# Side-chain substitutions in a minibinder against a bacterial GAF domain-containing protein

The target, a bacterial GAF domain-containing protein or possibly one domain of it, had the sequence: MGDALAARYQALVRTLPADAAGLHALGLALRQDFGCDRATLFLKARHGVYVAIYAEGLEDMTLAVKPGEGLAGKAVQRRAAIVSNEAPYDPDALSRLRDHYSGYETHSVMVAPIPRLLRAPEGAVQLINKLTGPFTDDDLARLSAVANGLRGLRRFCRAPAENLWDPHLHRESSDGRAPADQAVLADHREG

The starting design was a 65-residue helical minibinder: SELERDEATLEKLKDASPEHQNLARRPMEMRRRLRAQGLSKEEIIAKLKEEFPDLGDEDYEDLMQ

Predicted complex (target, then binder):
Amino acid sequence: MGDALAARYQALVRTLPADAAGLHALGLALRQDFGCDRATLFLKARHGVYVAIYAEGLEDMTLAVKPGEGLAGKAVQRRAAIVSNEAPYDPDALSRLRDHYSGYETHSVMVAPIPRLLRAPEGAVQLINKLTGPFTDDDLARLSAVANGLRGLRRFCRAPAENLWDPHLHRESSDGRAPADQAVLADHREG
Amino acid sequence: SELERDEATLEKLKDASPEHQNLARRPMEMRRRLRAQGLSKEEIIAKLKEEFPDLGDEDYEDLMQ
């Protein structure tokens, strides 16, 4: 079961167009396979920061997390998948900050690191709001298999991942993050 | 030391799946054994590729760090 799912996603990573349409197709497959509302794909960038290269519902914004920061940051730091089915009450979930900006209500989140053998994870895959009931332990195991299949996700980044984040595009402050790298939200529409 | 670096790497993996931890541990142990036997870096990589063929090229280089 897990091996077939990993193989399916490895095939998708290898064969889909290495562009926005391919990322959208990956997001659709994730939502369909897990019955959830949104998918986010992170890729490791400069200074150990993980940048969302695909974020449903936040397409006009750049989201970045450091290891240990939020559920995605904690997943990459621990090199282990994490689930939160009560995200509004979870101190590790950054859902309140993201929901405040978008008006979206996040109730459940599941994140798995996209692993590398000895190095820090290549990225992370995050699923938001399972449509029927909570994310289960079976869902978490399945997401870990999917994440293993997503190795090679970097091919979807047209520019080097280290250049996805522009520190010169910024907002006044980011209360949910206190990174030394001065990471900020960026509005890609304004260039 | 080599053993201390391997243990530090494995500590970072303590919460990873048992499968991932074993996939890291076994090549590390083999590399240490082969180095103790006096094999060169190139000889060790060749043997690691024979025993663990599914690792990526960067993984073999990382094992030999």

The site centred on a target loop in which two hydrophobic residues, Leu117 and Leu118, lay between the positively charged Arg116 and Arg119. The starting binder met the leucines with Met28, Leu55, Asp59 and Leu63, paired Glu58 and Asp62 with the arginines, and hydrogen-bonded to the loop's backbone through His20. Throughout, residues numbered up to 65 are the binder's, and higher numbers are the target's.

Every structure and every statement about binding here came from computation rather than experiment. Each variant was made from, and compared with, the best design so far, called the incumbent.

## 1. Leucine in place of Ala16

Ala16, in a binder loop, only grazed the target's Arg78 and Arg79. With leucine in its place, predicted affinity increased, and the variant became the incumbent. Leu16 packed against Arg79, probably exploiting the hydrocarbon stretch of the arginine side chain. Elsewhere, the backbone of Asp54 gained a hydrogen bond to Arg151, while His20 lost its bond to the Arg116 backbone.

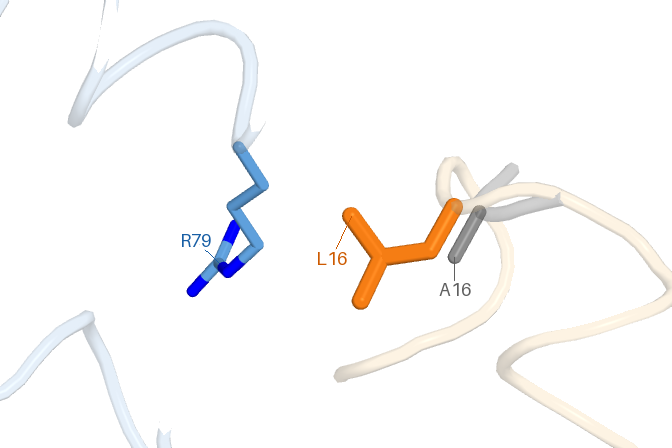
Leucine (new, orange) in place of Ala16 (old, gray), with target Arg79 (blue) and the old binder overlaid on the new pose. In every panel, a dashed line is a polar contact in that particular model; the discussion ignores those that don't recur across predictions.

## 2. Glutamate in place of Leu63

Leu63, in helix 4, rested against the target's Leu118. Glutamate here was predicted to weaken binding greatly. The variant could not be placed reliably on the target, plausibly because burying a carboxylate against leucine strips away its water without offering a polar partner.

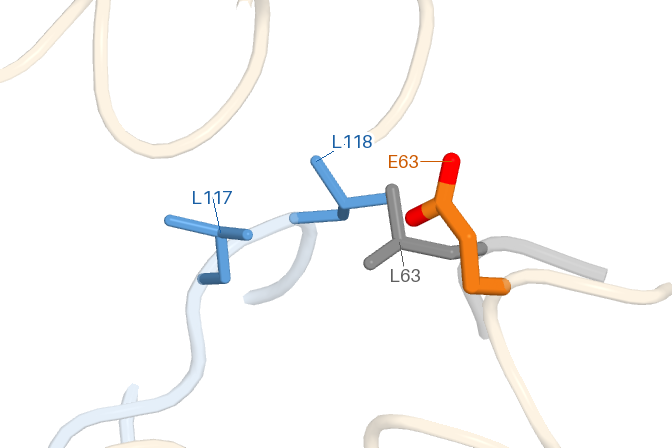
Glutamate in place of Leu63, overlaid on the earlier pose with target Leu117 and Leu118.

## 3. Phenylalanine in place of Leu63

The same contact with Leu118 next received an aromatic ring. Predicted affinity was essentially unchanged, and leucine was retained. Phe63 reached both Leu117 and Leu118, although Ala24 lost its contact with Leu117. The position appeared to accept a larger hydrophobic group without profiting from it.

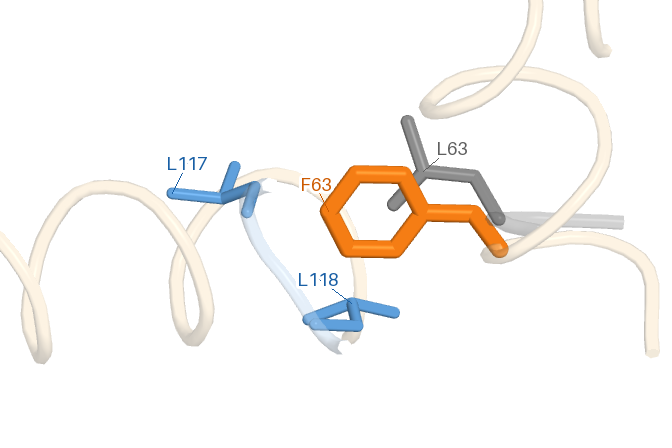
Phenylalanine in place of Leu63, with target Leu117 and Leu118.

## 4. Tyrosine in place of His20, glutamate in place of Asp59, proline in place of Leu63

His20 in helix 2 and Asp59 in helix 4 both packed against Leu117 and hydrogen-bonded to its backbone. Asp59 also touched Arg116 and formed a salt bridge with Arg151, while Leu63 met Leu118. Predicted binding was far weaker, and no dependable pose emerged. Proline may have disrupted helix 4, but the three effects could not be separated.

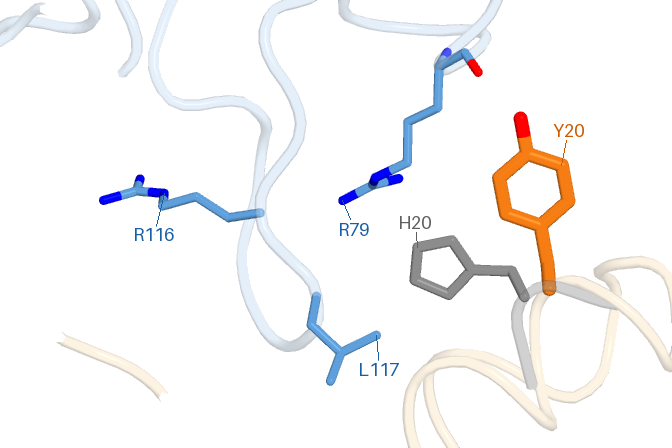
Tyrosine in place of His20, overlaid on the earlier pose with target Arg79, Arg116 and Leu117.

## 5. Alanine in place of Leu16, serine in place of both Asn22 and Asp54

Leu16 lay against Arg79, Asn22 in helix 2 had no consistent target contact, and the loop residue Asp54 bonded to Arg151 through its backbone. The variant was predicted to bind more tightly and became the incumbent.

Ala16 still packed against Arg79, Ser22 found no steady partner, and Ser54 kept the backbone bond. The gains lay around position 16: Leu13 met Arg79, Asp15 met Gln77, and Ser17 formed a backbone-to-backbone hydrogen bond with Arg78. Glu58 lost its packing against Arg116 but no longer sat near the like-charged Glu122. A better-seated loop may explain the improvement, though no single substitution could be credited.

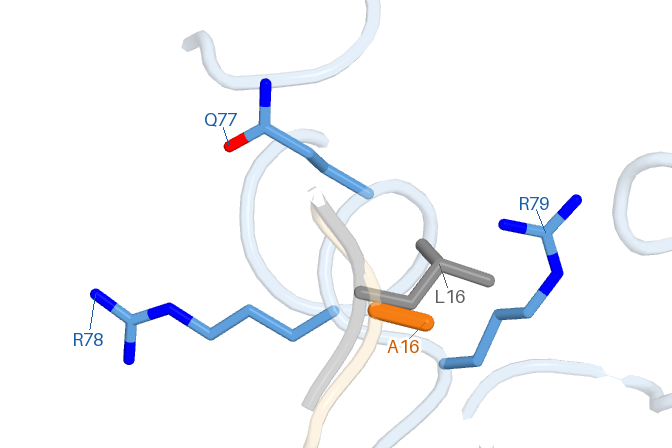
Alanine in place of Leu16, overlaid in the new pose with target Gln77, Arg78 and Arg79.

## 6. Tyrosine in place of His20, tryptophan in place of both Met28 and Ser54

His20 now touched both Arg79 and Leu117, Met28 in helix 2 contacted Leu118, and the Ser54 backbone bonded to Arg151. Predicted affinity decreased sharply. With no reliable pose, crowding by three larger rings could only be suspected.

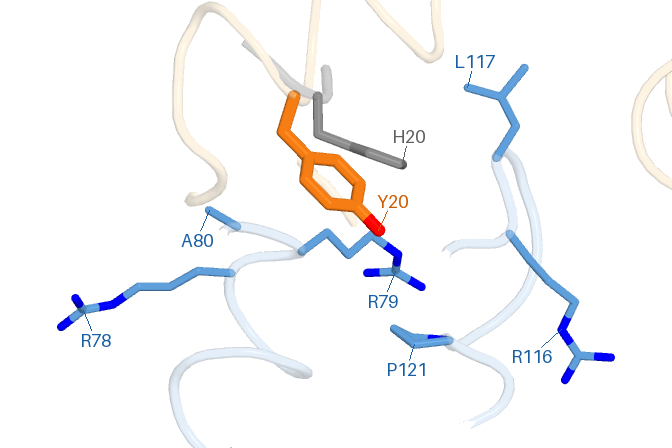
Tyrosine in place of His20, overlaid on the earlier pose with target Arg78, Arg79, Ala80, Arg116, Leu117 and Pro121.

## 7. Glutamate in place of His20

This substitution removed the ring that lay against Arg79 and Leu117 and bonded to the latter's backbone. Predicted binding was weaker. The binder shifted, leaving Glu20 just brushing Ser144. Asp15 gained a salt bridge with Arg78, but the earlier contacts of residues 15 to 17 disappeared. A flexible acid probably could not reproduce the ring's packing.

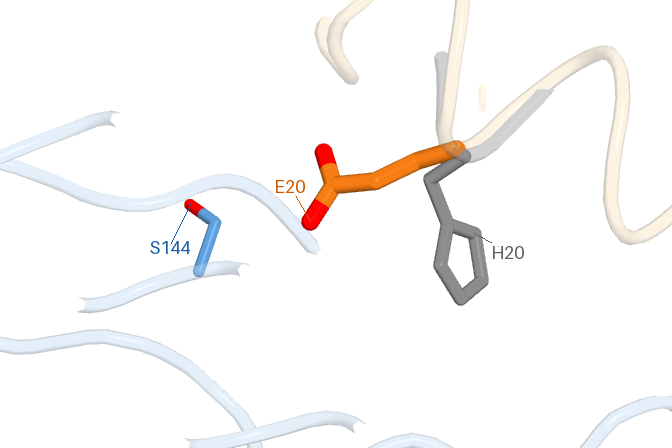
Glutamate in place of His20, overlaid in the new pose with target Ser144.

## 8. Glutamine in place of both Asp15 and Leu63, tyrosine in place of Ser54

The loop residue Asp15 touched Gln77, Ser54 bonded to Arg151, and Leu63 covered both target leucines. Together the substitutions were predicted to weaken binding markedly. Gln15 added a hydrogen bond to Gln77, but Tyr54 and Gln63 scarcely reached their partners. Lost hydrophobic packing at position 63 was a likely contributor, in keeping with variant 2.

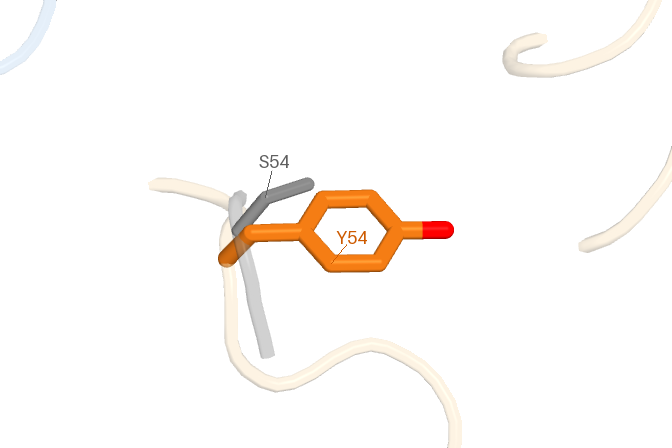
Tyrosine in place of Ser54, with no target residue near enough to be drawn.

## 9. Glutamine in place of Met28

Met28, which packed against Leu118, gave way to a polar side chain of similar length. Predicted affinity hardly moved, and methionine stayed. Gln28 made only marginal contact with Leu118, while the Ser54 backbone gained a hydrogen bond to Asn148. Either the methionine contact mattered little or the new bond offset its loss.

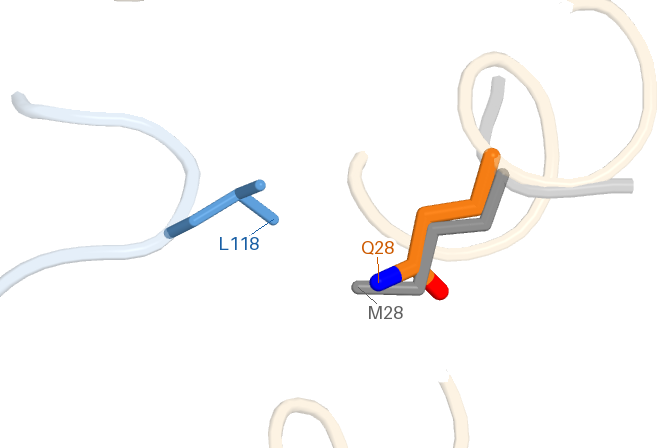
Glutamine in place of Met28, with target Leu118.

## 10. Methionine in place of Asp62

Asp62, in helix 4, lay against the target's Arg119 and formed a salt bridge with it. The methionine variant was predicted to bind far more weakly and had no well-defined pose. An uncharged side chain cannot form that bridge, which suggested that the charge pair helped anchor the helix.

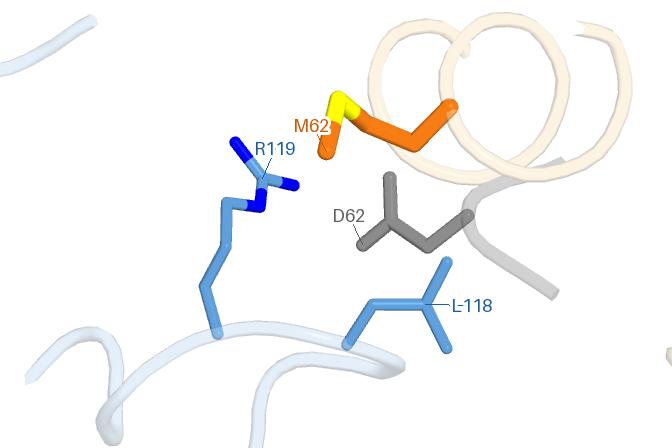
Methionine in place of Asp62, with target Leu118 and Arg119.

## 11. Methionine in place of Leu13

Leu13, in helix 1, leaned on Arg79. With methionine there, predicted binding was about the same, and the incumbent stood. Met13 contacted Leu118 instead, Pro27 reached Leu117, and Asp59 gained a salt bridge with Arg116 as Glu58 lost one with Arg119. These exchanges apparently balanced out.

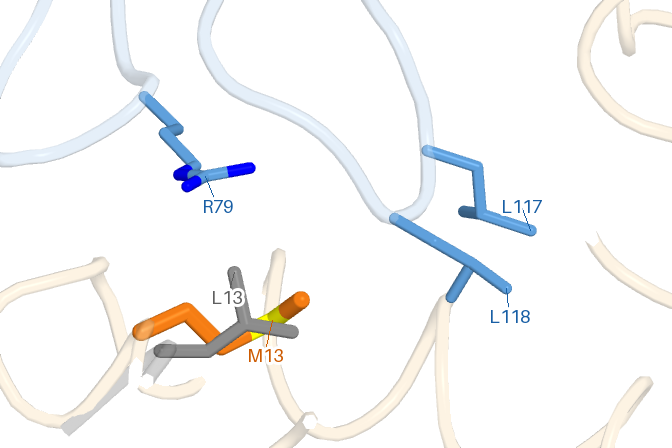
Methionine in place of Leu13, with target Arg79, Leu117 and Leu118.

## 12. Leucine in place of Met28, threonine in place of Leu55, glutamate in place of Asp59

Met28 touched Leu118, the loop residue Leu55 touched Leu117, and Asp59 engaged Arg116, Leu117 and Arg151. Predicted affinity decreased greatly. In a shifted pose, Leu28 still met Leu118, but Thr55 only skimmed Leu117 and Arg151, Glu59 lacked the Arg151 salt bridge, and His20 lost its hydrogen bond to Leu117. The longer acid, the smaller and more polar threonine, or both may have unseated the binder.

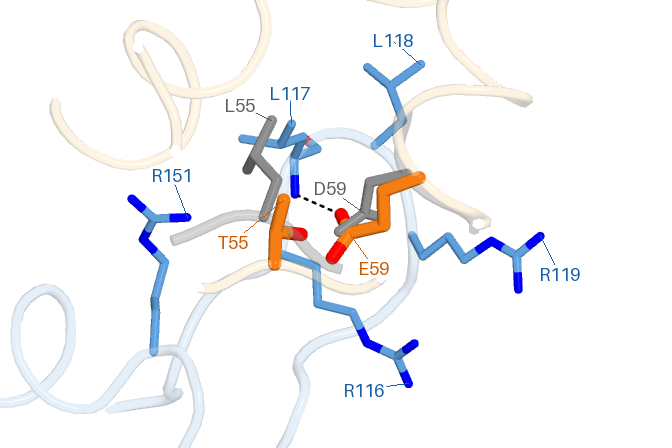
Glutamate in place of Asp59 and threonine in place of Leu55, overlaid in the new pose with target Arg116, Leu117, Leu118, Arg119 and Arg151.

## 13. Methionine in place of Leu13, glycine in place of Ala16, serine in place of Glu58

Leu13 and Ala16 both contacted Arg79, while Glu58 in helix 4 formed salt bridges with Arg116 and Arg119. Predicted binding was much weaker. Met13 and Gly16 made only glancing contacts, Ser58 touched Arg116 without either bridge, and the Ser17 bond to Arg78 was lost. Since Met13 alone had been tolerated, a loop loosened by glycine, a small neutral residue at position 58, or their combination seemed the likelier cause.

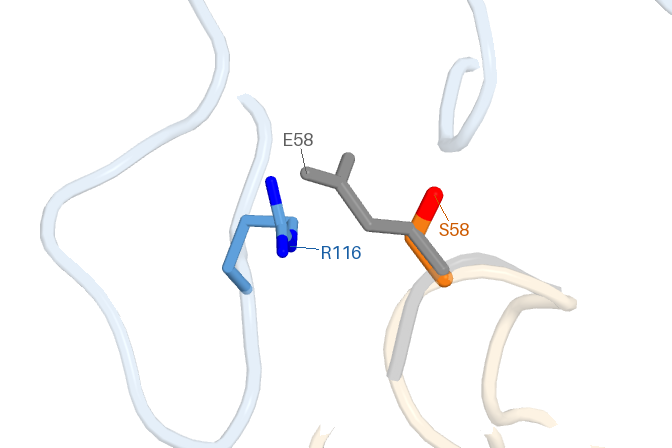
Serine in place of Glu58, overlaid in the new pose with target Arg116.

## 14. Tyrosine in place of Asp62

Here the acidic partner of Arg119 became an aromatic residue. The substitution was predicted to weaken binding severely, and the binder's placement became uncertain. Although aromatic rings can stack against arginine, this result and variant 10 both pointed to a need for the negative charge.

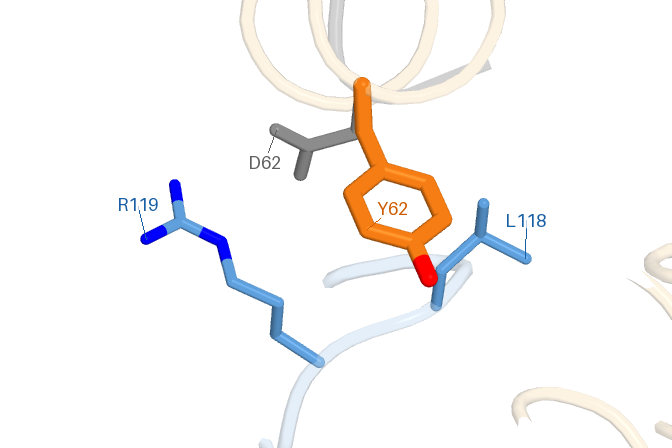
Tyrosine in place of Asp62, overlaid on the earlier pose with target Leu118 and Arg119.

## 15. Phenylalanine in place of both His20 and Leu55, tyrosine in place of Glu58

His20 contacted Arg79 and Leu117, Leu55 touched Leu117, and Glu58 paired with Arg116 and Arg119. Predicted affinity remained about level, so the variant was not carried forward.

Both phenylalanines preserved the earlier packing, although Phe20 could not make histidine's hydrogen bond. Tyr58 lay against Arg116, which gained salt bridges with Asp59 and Asp62. Ring packing thus seemed sufficient at position 20 in this setting, and neighbouring acids may have compensated for Glu58.

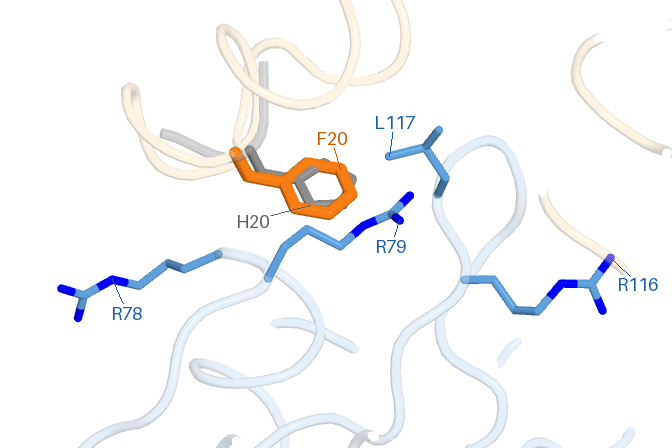
Phenylalanine in place of His20, with target Arg78, Arg79, Arg116 and Leu117.

## 16. Aspartate in place of Ala16

Ala16 sat against the positively charged Arg79. With aspartate there, predicted affinity decreased. Asp16 did form a salt bridge with Arg79, but Leu13, Asp15 and Ser17 lost their respective contacts with Arg79, Gln77 and Arg78. The new charge pair apparently did not repay the disturbance around it.

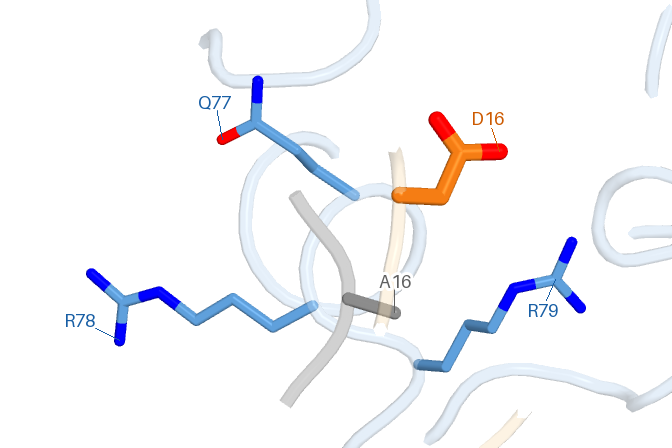
Aspartate in place of Ala16, with target Gln77, Arg78 and Arg79.

## 17. Methionine in place of Leu23, aspartate in place of Gly56, glutamine in place of Asp59

Leu23 in helix 2 packed against Leu117, the loop residue Gly56 grazed Arg151, and Asp59 engaged Arg116, Leu117 and Arg151. The variant was predicted to bind much more weakly. Met23 hardly reached Leu117, and Asp56 only brushed Arg151. Gln59 still touched Leu117 but lacked both the hydrogen bond and the salt bridge. Those losses probably contributed, although position 59 was never changed alone.

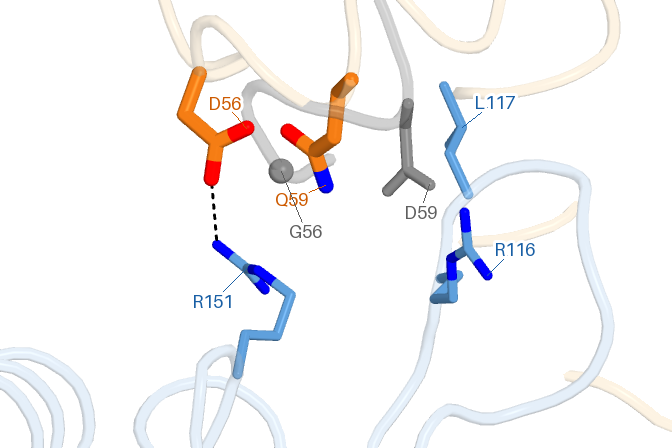
Glutamine in place of Asp59 and aspartate in place of Gly56, with target Arg116, Leu117 and Arg151.

## 18. Glutamine in place of Ala16

The alanine beside Arg79 was exchanged for a longer, neutral amide. Predicted binding was weaker. Gln16 packed against Arg79 and hydrogen-bonded to it, yet the same three neighbouring contacts vanished as with aspartate. Size alone was an unlikely explanation, because leucine had helped earlier, before those contacts formed. Polar pairing with Arg79 may instead have drawn the loop out of position.

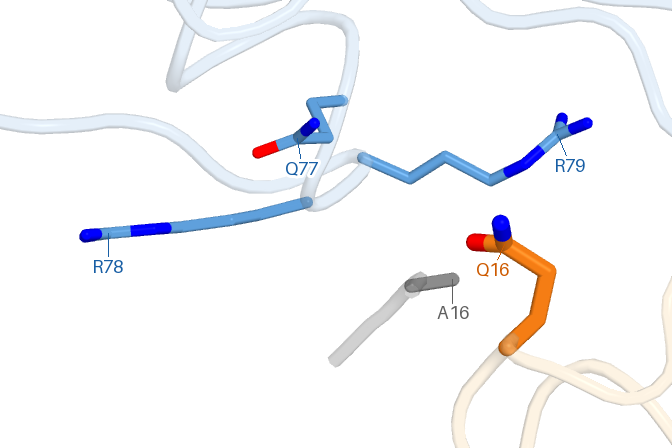
Glutamine in place of Ala16, with target Gln77, Arg78 and Arg79.

## The final design and the preferences of the site

The best design overall was variant 5: SELERDEATLEKLKDASPEHQSLARRPMEMRRRLRAQGLSKEEIIAKLKEEFPSLGDEDYEDLMQ

Because position 16 had returned to alanine, it differed from the start only by serine in place of Asn22 and Asp54. Its predicted binding was nevertheless far stronger, and its interface was modelled with confidence. Neither serine side chain made a steady target contact, so their effect was presumably indirect.

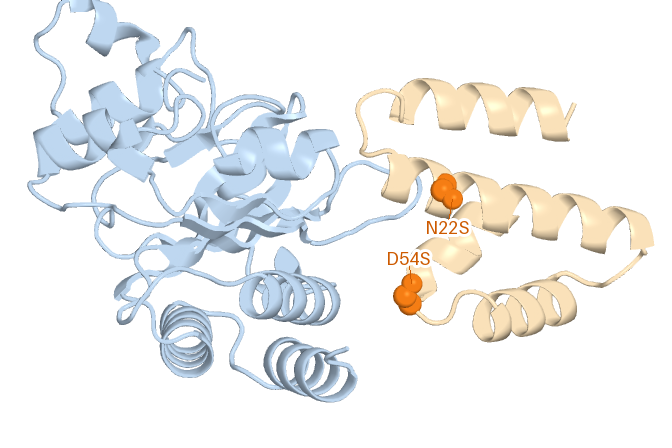
The final complex, with the target pale blue, the binder pale orange and the side chains that differ from the start as orange spheres.

The predictions favored a hydrophobic surface around the target's Leu117 and Leu118, supplied largely by binder Leu23, Ala24, Met28, Leu55 and Leu63. Position 63 accepted leucine or phenylalanine, whereas position 28 tolerated glutamine. Position 20 suited a ring spanning Arg79 and Leu117, either histidine or, in one combination, phenylalanine. Tyrosine there appeared only in combinations with far weaker predicted binding.

Around this core, the predictions favored acids facing the target's arginines. The evidence was clearest for Asp62 and suggestive for Asp59, while Glu58 was replaceable in one setting. They also favored alanine at position 16 once its loop lay along Gln77, Arg78 and Arg79. They disfavored charge at position 63, glutamate at position 20, loss of the acid at position 62, and polar residues at position 16 that gained a bond at the expense of neighbouring contacts.